The starting design is an 81-residue minibinder set against an XRE family transcriptional regulator from Hyphomicrobiales.

Target sequence: MSITGAQCRAARALVEWTREKLASNSGVDAVIIEEFERRITLPDQESCDTLQTALEKAGAVFIAENGGGIGVRLKLNRSEVRRIGVLENEGGIVGTDAVP

Starting design: GPELERLVRFLEERLPNVERVRIESPDRGSIDRVIRSEEALAKVARTVREAKRRFPGYDIEVDVMDDGENLNVRVTARRAQ

All structures and outcomes here are computed, and none rests on a measured affinity.

The binder's third strand pairs with a target strand: its Ile60, Val62 and Val64 make backbone hydrogen bonds to target Leu76, Leu74 and Val72. Its second helix covers a hydrophobic patch formed by target Ala10, Ala13, Leu14 and Leu76. Salt bridges join binder Glu38 to target Arg9 and Arg12, binder Arg49 to target Glu16, and binder Glu61 and Asp63 to target Arg73. Every edit below is in the binder.

## Design 1: Val64Ala

Binder Val64 rests against target Leu14 and bonds through its backbone to target Val72. Is binding lost with Val64Ala?

Prediction: No, binding is expected to improve. Ala64 gives up the Leu14 contact but keeps the backbone bond. Binder Asp66 gains a backbone bond to target Ile70, while binder Met65 and Glu61 settle against target Ile63 and Arg73. The smaller side chain probably lets the strands pair further along. The edit is carried forward.

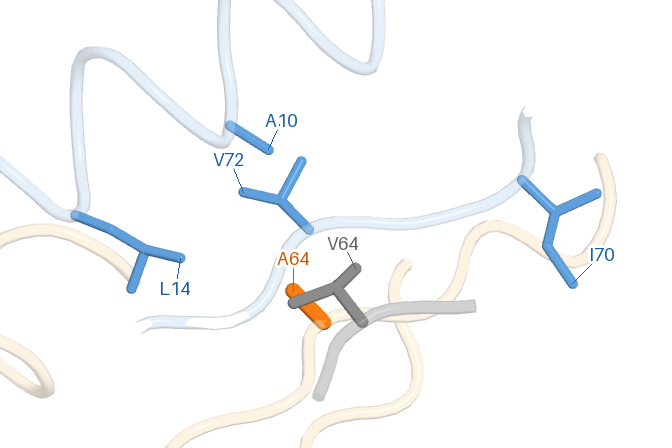
Val64Ala, with the old side chain in gray, the new one in orange, and target Ala10, Leu14, Ile70 and Val72 in blue. Each close-up shows one of several predicted models, with close polar atoms joined by dashes; a bond that most other predictions lack is treated as absent in the text.

## Design 2: Glu61Arg

On the pairing strand, binder Glu61 touches target Lys75 and forms a salt bridge with target Arg73. If we swap in Glu61Arg, does the binder hold on any differently?

Prediction: Yes, its modelled hold is far weaker than that of the best design so far. Arg61 still touches Arg73, but the salt bridge is gone and the binder shifts position. Repulsion between the two positive charges is the likely cause.

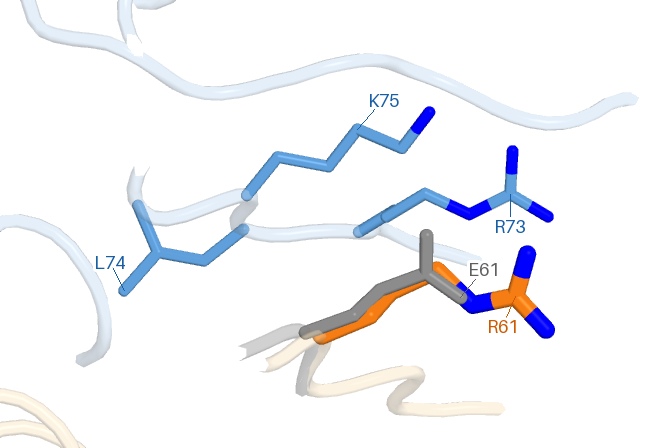
Glu61Arg beside target Arg73, Leu74 and Lys75.

## Design 3: Ala64Leu

Consider Ala64Leu, at a strand residue whose only steady contact is its backbone bond to target Val72. Does it raise, lower or preserve binding?

Prediction: It lowers predicted binding sharply. The binder can no longer be placed reliably on the target, so there are no new contacts to read. Leucine is probably too bulky for the space between the strand and the target.

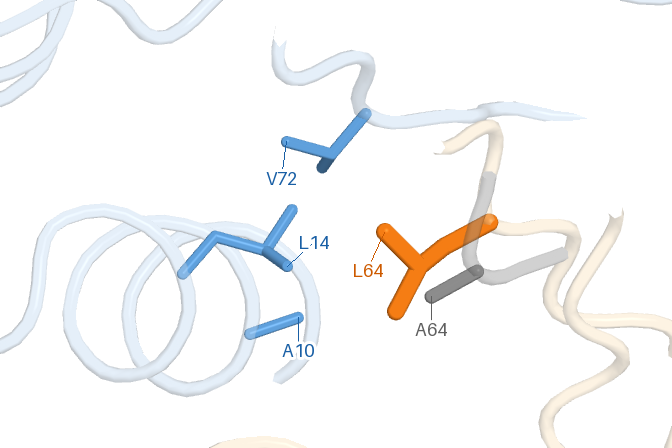
Ala64Leu with target Ala10, Leu14 and Val72.

## Design 4: Arg49Val

From the second helix, binder Arg49 forms a salt bridge with target Glu16, hydrogen-bonds to the backbone of target Leu14 and lies against target Leu76. What does Arg49Val do to complex formation?

Prediction: Complex formation is predicted to be strongly disfavoured, and no dependable arrangement of the two chains emerges. Valine lacks arginine's reach, charge and side-chain hydrogen-bond donors, so the edit likely removes several interactions at once.

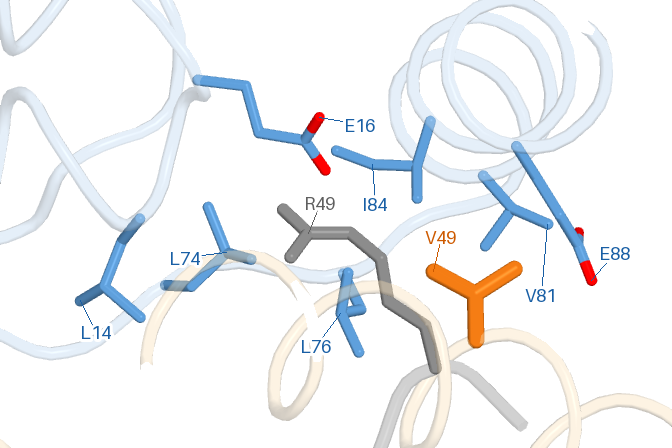
Arg49Val among target residues including Leu14, Glu16 and Leu76.

## Design 5: Asp59Leu

Binder Asp59, early in the pairing strand, touches target Asn77. Is binding lost with Asp59Leu?

Prediction: Yes, computed binding declines steeply. Leu59 only grazes target Arg78. Binder Lys52 loses its contact with target Asn77, and binder Ile60 loses its backbone bond to target Leu76. A hydrophobic side chain seems to suit this polar spot poorly, loosening that end of the strand pair.

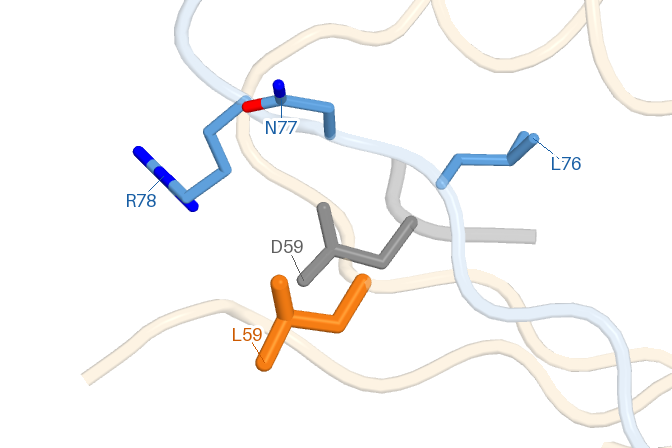
Asp59Leu near target Leu76, Asn77 and Arg78.

## Design 6: Arg54Ala

Binder Arg54 sits on the second helix without a lasting target contact. With Arg54Ala swapped in, does the binder hold on any differently?

Prediction: Not really; the expected hold is about the same. Ala54 has no steady partner either. Contacts from binder Glu61 to target Lys75 and from binder Met65 to target Ile70 drop away, apparently at little cost. The edit is not kept.

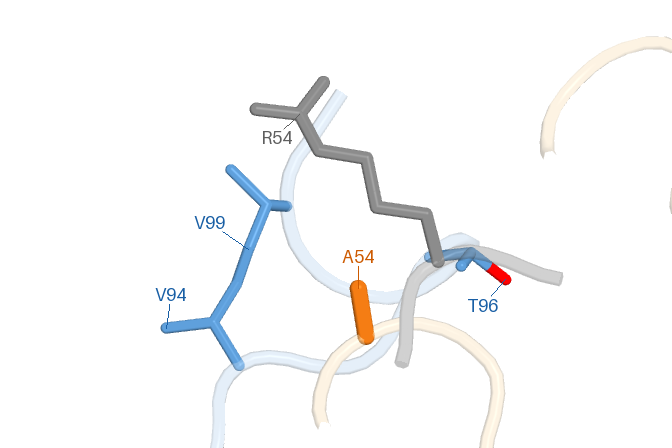
Arg54Ala with target Val94, Thr96 and Val99.

## Design 7: Glu61Asp

Consider Glu61Asp, which shortens the side chain that touches target Lys75 and forms a salt bridge with target Arg73. Does it raise, lower or preserve binding?

Prediction: It roughly preserves modelled binding. Asp61 still touches Arg73, though without the salt bridge or the Lys75 contact. This suggests that a negative charge near these basic residues matters more than an exact pairing. The best design so far retains Glu61.

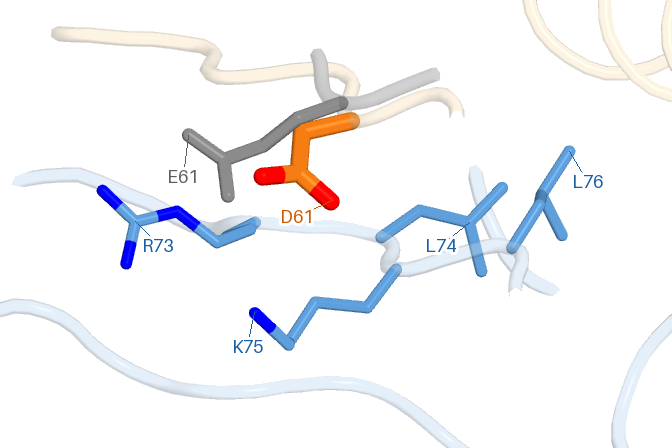
Glu61Asp alongside target Arg73, Leu74, Lys75 and Leu76.

## Design 8: Arg46Leu

Binder Arg46, on the second helix, lies against target Glu16. How does Arg46Leu affect complex formation?

Prediction: The complex is predicted to be much less favoured. Leu46 still touches Glu16, so the contacts alone do not explain the drop. One possibility is that the acidic target residue needs a positive neighbour here.

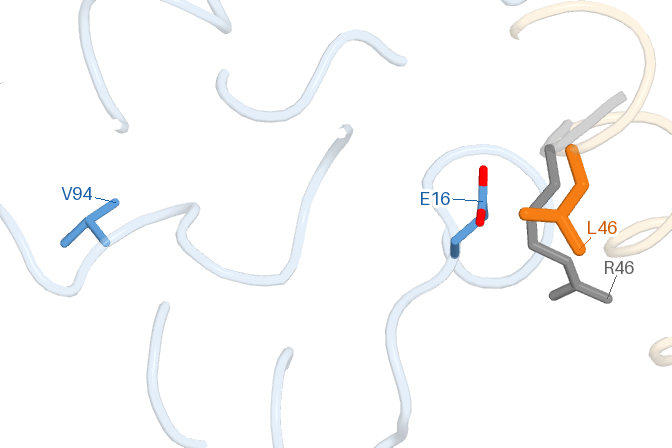
Arg46Leu with target Glu16 and Val94.

## Design 9: Glu61His

Binder Glu61 places a negative charge against target Arg73 and Lys75. Is binding lost with Glu61His?

Prediction: Yes, predicted binding declines. His61 touches both residues but makes no salt bridge, and binder Lys52 parts from target Asn77. Charge plausibly explains the series at this position: the two acids fare alike, mostly neutral histidine fares worse, and positive arginine far worse.

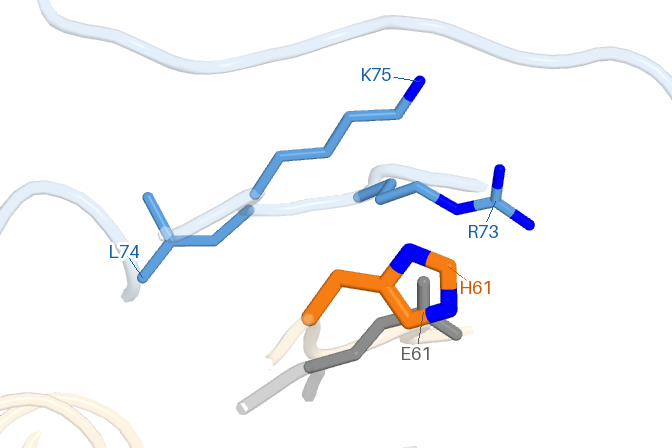
Glu61His beside target Arg73, Leu74 and Lys75.

## Design 10: Val62Met

Midway along the pairing strand, binder Val62 makes a backbone bond to target Leu74. If we swap in Val62Met, does the binder's hold change?

Prediction: Yes, it is expected to lose much of its hold. Met62 reaches target Ala10 and Leu14, but the backbone bond breaks and the binder moves. Despite some new contacts elsewhere, binder Leu41, Arg46 and Val48 leave target Leu14, Glu16 and Leu76, respectively. The longer side chain appears to push the binder out of its seat.

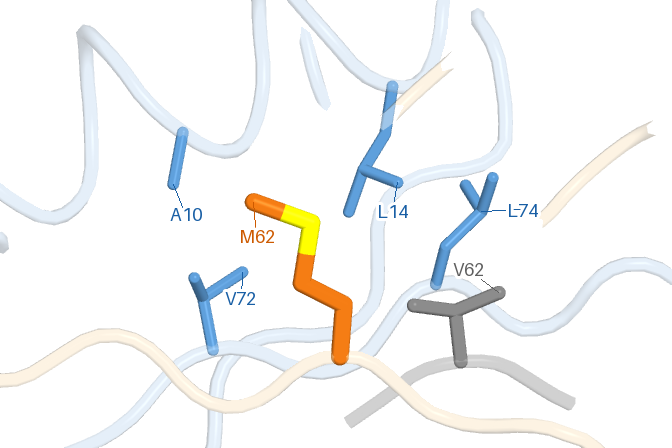
Val62Met with target Ala10, Leu14, Val72 and Leu74.

## Design 11: Val62Phe

Consider Val62Phe, which puts an aromatic ring on the residue paired with target Leu74. Does it raise, lower or preserve binding?

Prediction: It greatly lowers computed binding, leaving the binder's placement uncertain. Valine is compact and well suited to strands, whereas a rigid ring probably finds too little room here.

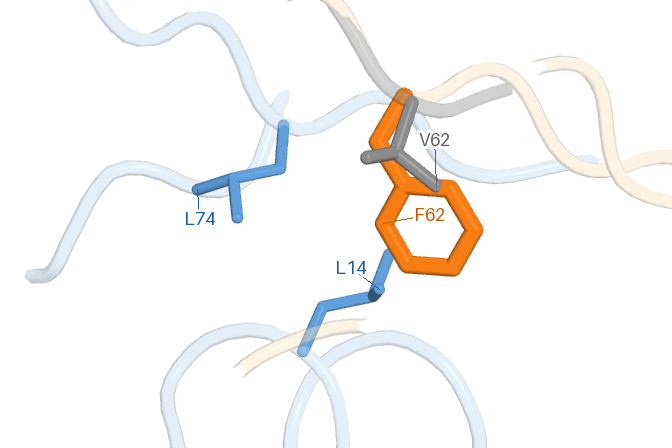
Val62Phe laid onto the earlier design's pose, with target Leu14 and Leu74.

## Design 12: Arg53Val

Binder Arg53, on the second helix, has no consistent target partner in the best design so far. What does Arg53Val mean for complex formation?

Prediction: It is predicted to leave complex formation essentially unaffected. Val53 just brushes target Ile93, so little seems to be gained or given up. The edit is not carried forward.

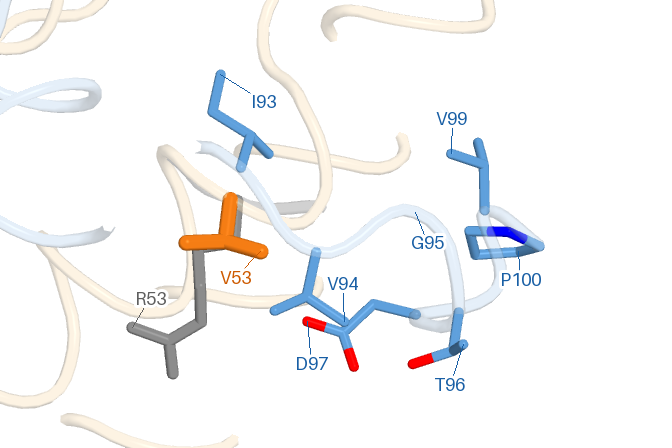
Arg53Val near target residues including Ile93, Val94 and Thr96.

## Design 13: Val48Ala

Binder Val48 leans from the second helix onto target Leu76. Is binding lost with Val48Ala?

Prediction: No, modelled binding increases. Ala48 makes only glancing contact with Leu76, but binder Ile60 now nestles against that target residue. Trimming the helix side chain may let Leu76 sit closer to the binder's strand. Val48Ala joins Val64Ala in the best design so far.

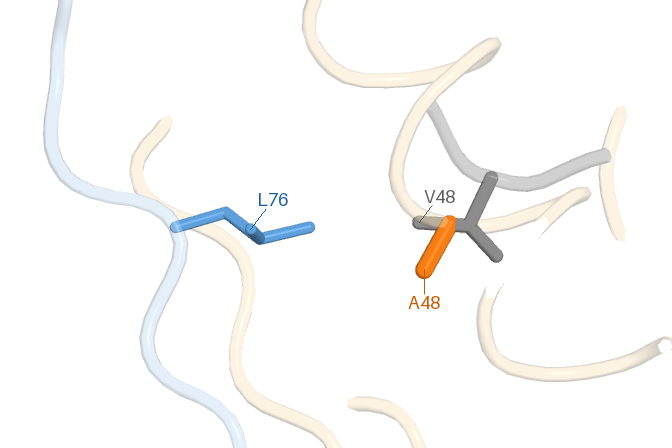
Val48Ala beside target Leu76.

## Design 14: Glu38Trp

Binder Glu38, on the second helix, forms salt bridges with target Arg9 and Arg12, although it also lies near the like charge of target Glu37. If we swap in Glu38Trp, does the binder hold on any differently?

Prediction: Yes, its predicted hold weakens. Trp38 lies against target Arg9 and Ala10, but both salt bridges disappear. The ring's packing and any relief from repulsion apparently do not repay that loss.

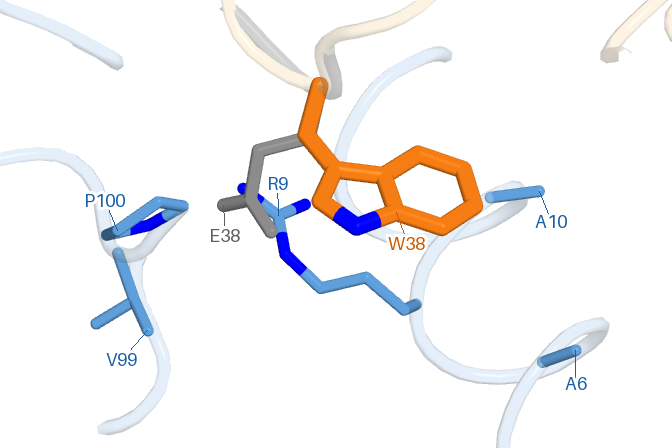
Glu38Trp, with the old binder laid onto the new pose, near target residues including Ala6, Arg9 and Ala10.

## Design 15: Val62Trp

Consider Val62Trp, where the binder's valine now touches target Leu14 as well as bonding to the backbone of target Leu74. Does it raise, lower or preserve binding?

Prediction: It lowers expected binding by a wide margin, and no trustworthy model of the complex results. As with methionine and phenylalanine, crowding in the middle of the strand pair is the likely reason.

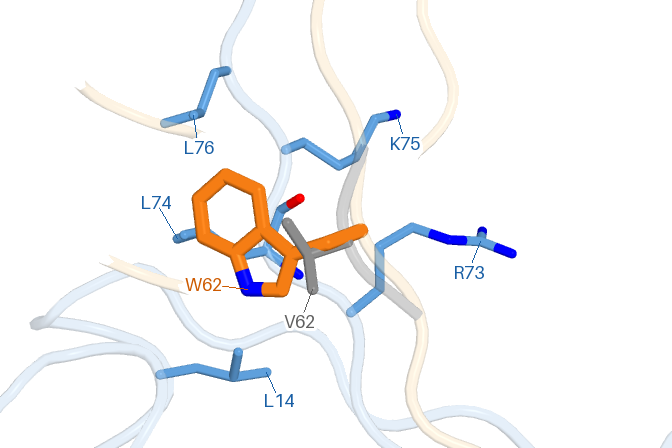
Val62Trp laid onto the earlier design's pose, with target Leu14 and Arg73 through Leu76.

## Design 16: Ala64Val

Binder Ala64 meets target Val72 through a backbone bond. How does complex formation respond to Ala64Val, which restores the starting residue with binder Ala48 now in place?

Prediction: Complex formation is predicted to be disfavoured. Val64 keeps the backbone bond and regains target Leu14, but binder Met65 loses target Ile63. This supports the idea that bulk at position 64 holds the neighbouring stretch of strand away from the target. Alanine stays.

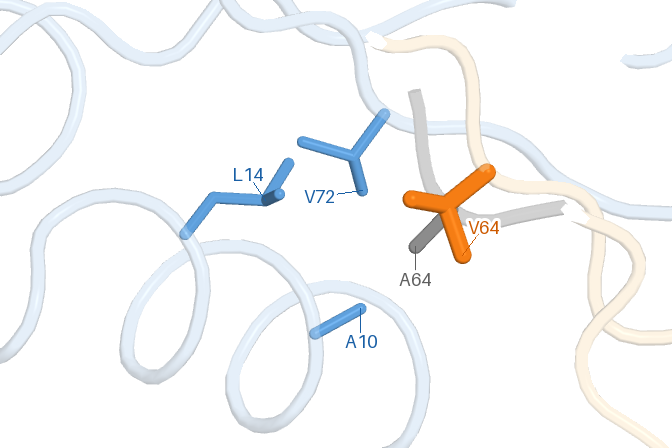
Ala64Val with target Ala10, Leu14 and Val72.

## Design 17: Asp66Ile

At the far end of the pairing strand, binder Asp66 makes only a backbone bond to target Ile70. Is binding lost with Asp66Ile?

Prediction: No, computed binding strengthens. Ile66 keeps that bond and adds side-chain contacts with target Ala6, Gln7 and Ile70. Isoleucine favours strands and probably covers a partly hydrophobic surface that aspartate leaves unused. The edit is carried forward.

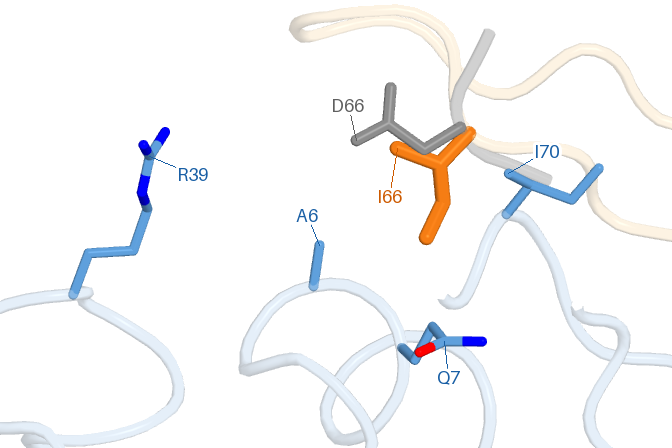
Asp66Ile among target Ala6, Gln7, Arg39 and Ile70.

## Design 18: Gln81Asp

Gln81, the binder's C-terminal residue, lies in a loop and makes no regular contact with the target. With Gln81Asp swapped in, is the hold any different?

Prediction: Not really; the modelled hold is much as before. Asp81 also finds no partner, and is presumably too distant for its charge to matter. The edit is not kept.

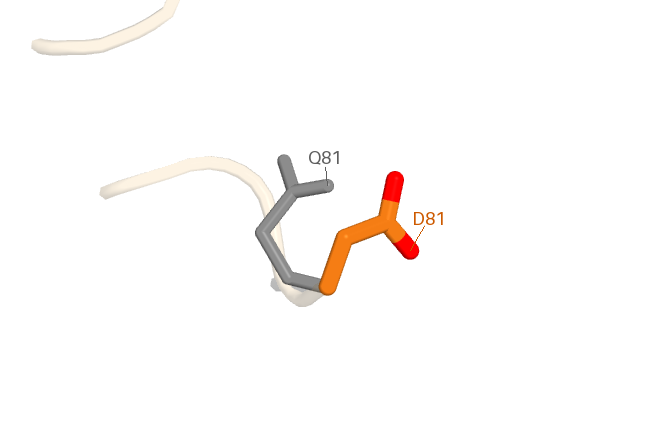
Gln81Asp, with no target residue close enough to be drawn.

## Design 19: Val62Tyr

Consider Val62Tyr, at the strand residue that touches target Leu14 and pairs with target Leu74. Does it raise, lower or preserve binding?

Prediction: It lowers predicted binding severely. Tyr62 keeps the backbone bond and touches target Leu14, Leu74 and Leu76. However, binder Arg46 loses the salt bridge it makes with target Glu16 in the best design so far, and binder Arg49 loses both its hydrogen bond to target Leu14 and its contact with target Leu76. The ring seems to gain its packing by displacing these arginines.

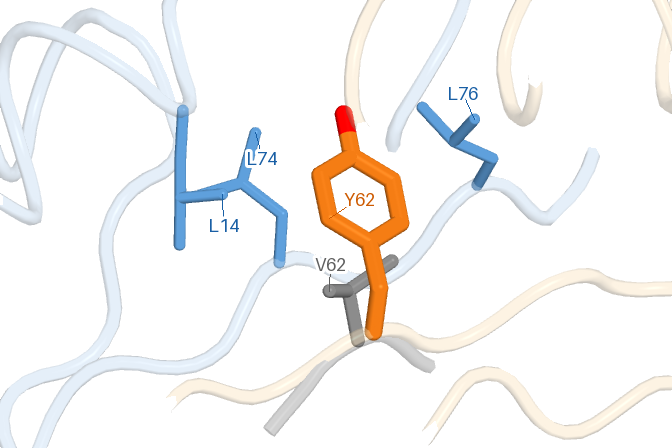
Val62Tyr with target Leu14, Leu74 and Leu76.

## Which design is best overall?

The best is Val48Ala + Val64Ala + Asp66Ile, from design 17. Its predicted binding is far better than that of the starting design, and its interface is modelled with confidence.

Final design: GPELERLVRFLEERLPNVERVRIESPDRGSIDRVIRSEEALAKVARTAREAKRRFPGYDIEVDAMIDGENLNVRVTARRAQ

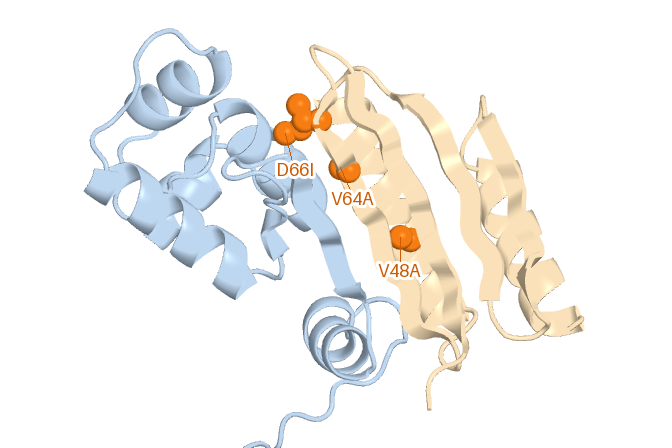
The whole final complex, with the target in pale blue, the binder in pale orange, and the side chains changed by Val48Ala + Val64Ala + Asp66Ile as orange spheres.

## What does this target want from a binder?

The predictions favour a binder strand whose positions 60, 62, 64 and 66 pair with the backbone of target Leu76, Leu74, Val72 and Ile70. Among the side chains tried, they prefer compact valine at 62, small alanine at 64 and hydrophobic isoleucine at 66. On the binder helix, Leu41 and Ala45 cover target Leu14, and alanine at 48 appears to leave useful room for target Leu76.

Around this core, the predictions favour complementary charges: an acid at binder 38 for target Arg9 and Arg12, either acid at binder 61 near target Arg73, and arginines at binder 46 and 49 for target Glu16. Binder Asp63 also pairs with target Arg73, though no edit tests it. The edits at binder 53, 54 and 81 make little difference.

The changes to avoid in the binder, by these predictions, are long or aromatic side chains at 62, extra bulk at 64, histidine or arginine at 61, and hydrophobic replacements for the charged residues at 38, 46, 49 and 59. Added packing looks worthwhile only where it leaves the strand pairing and the surrounding contacts intact.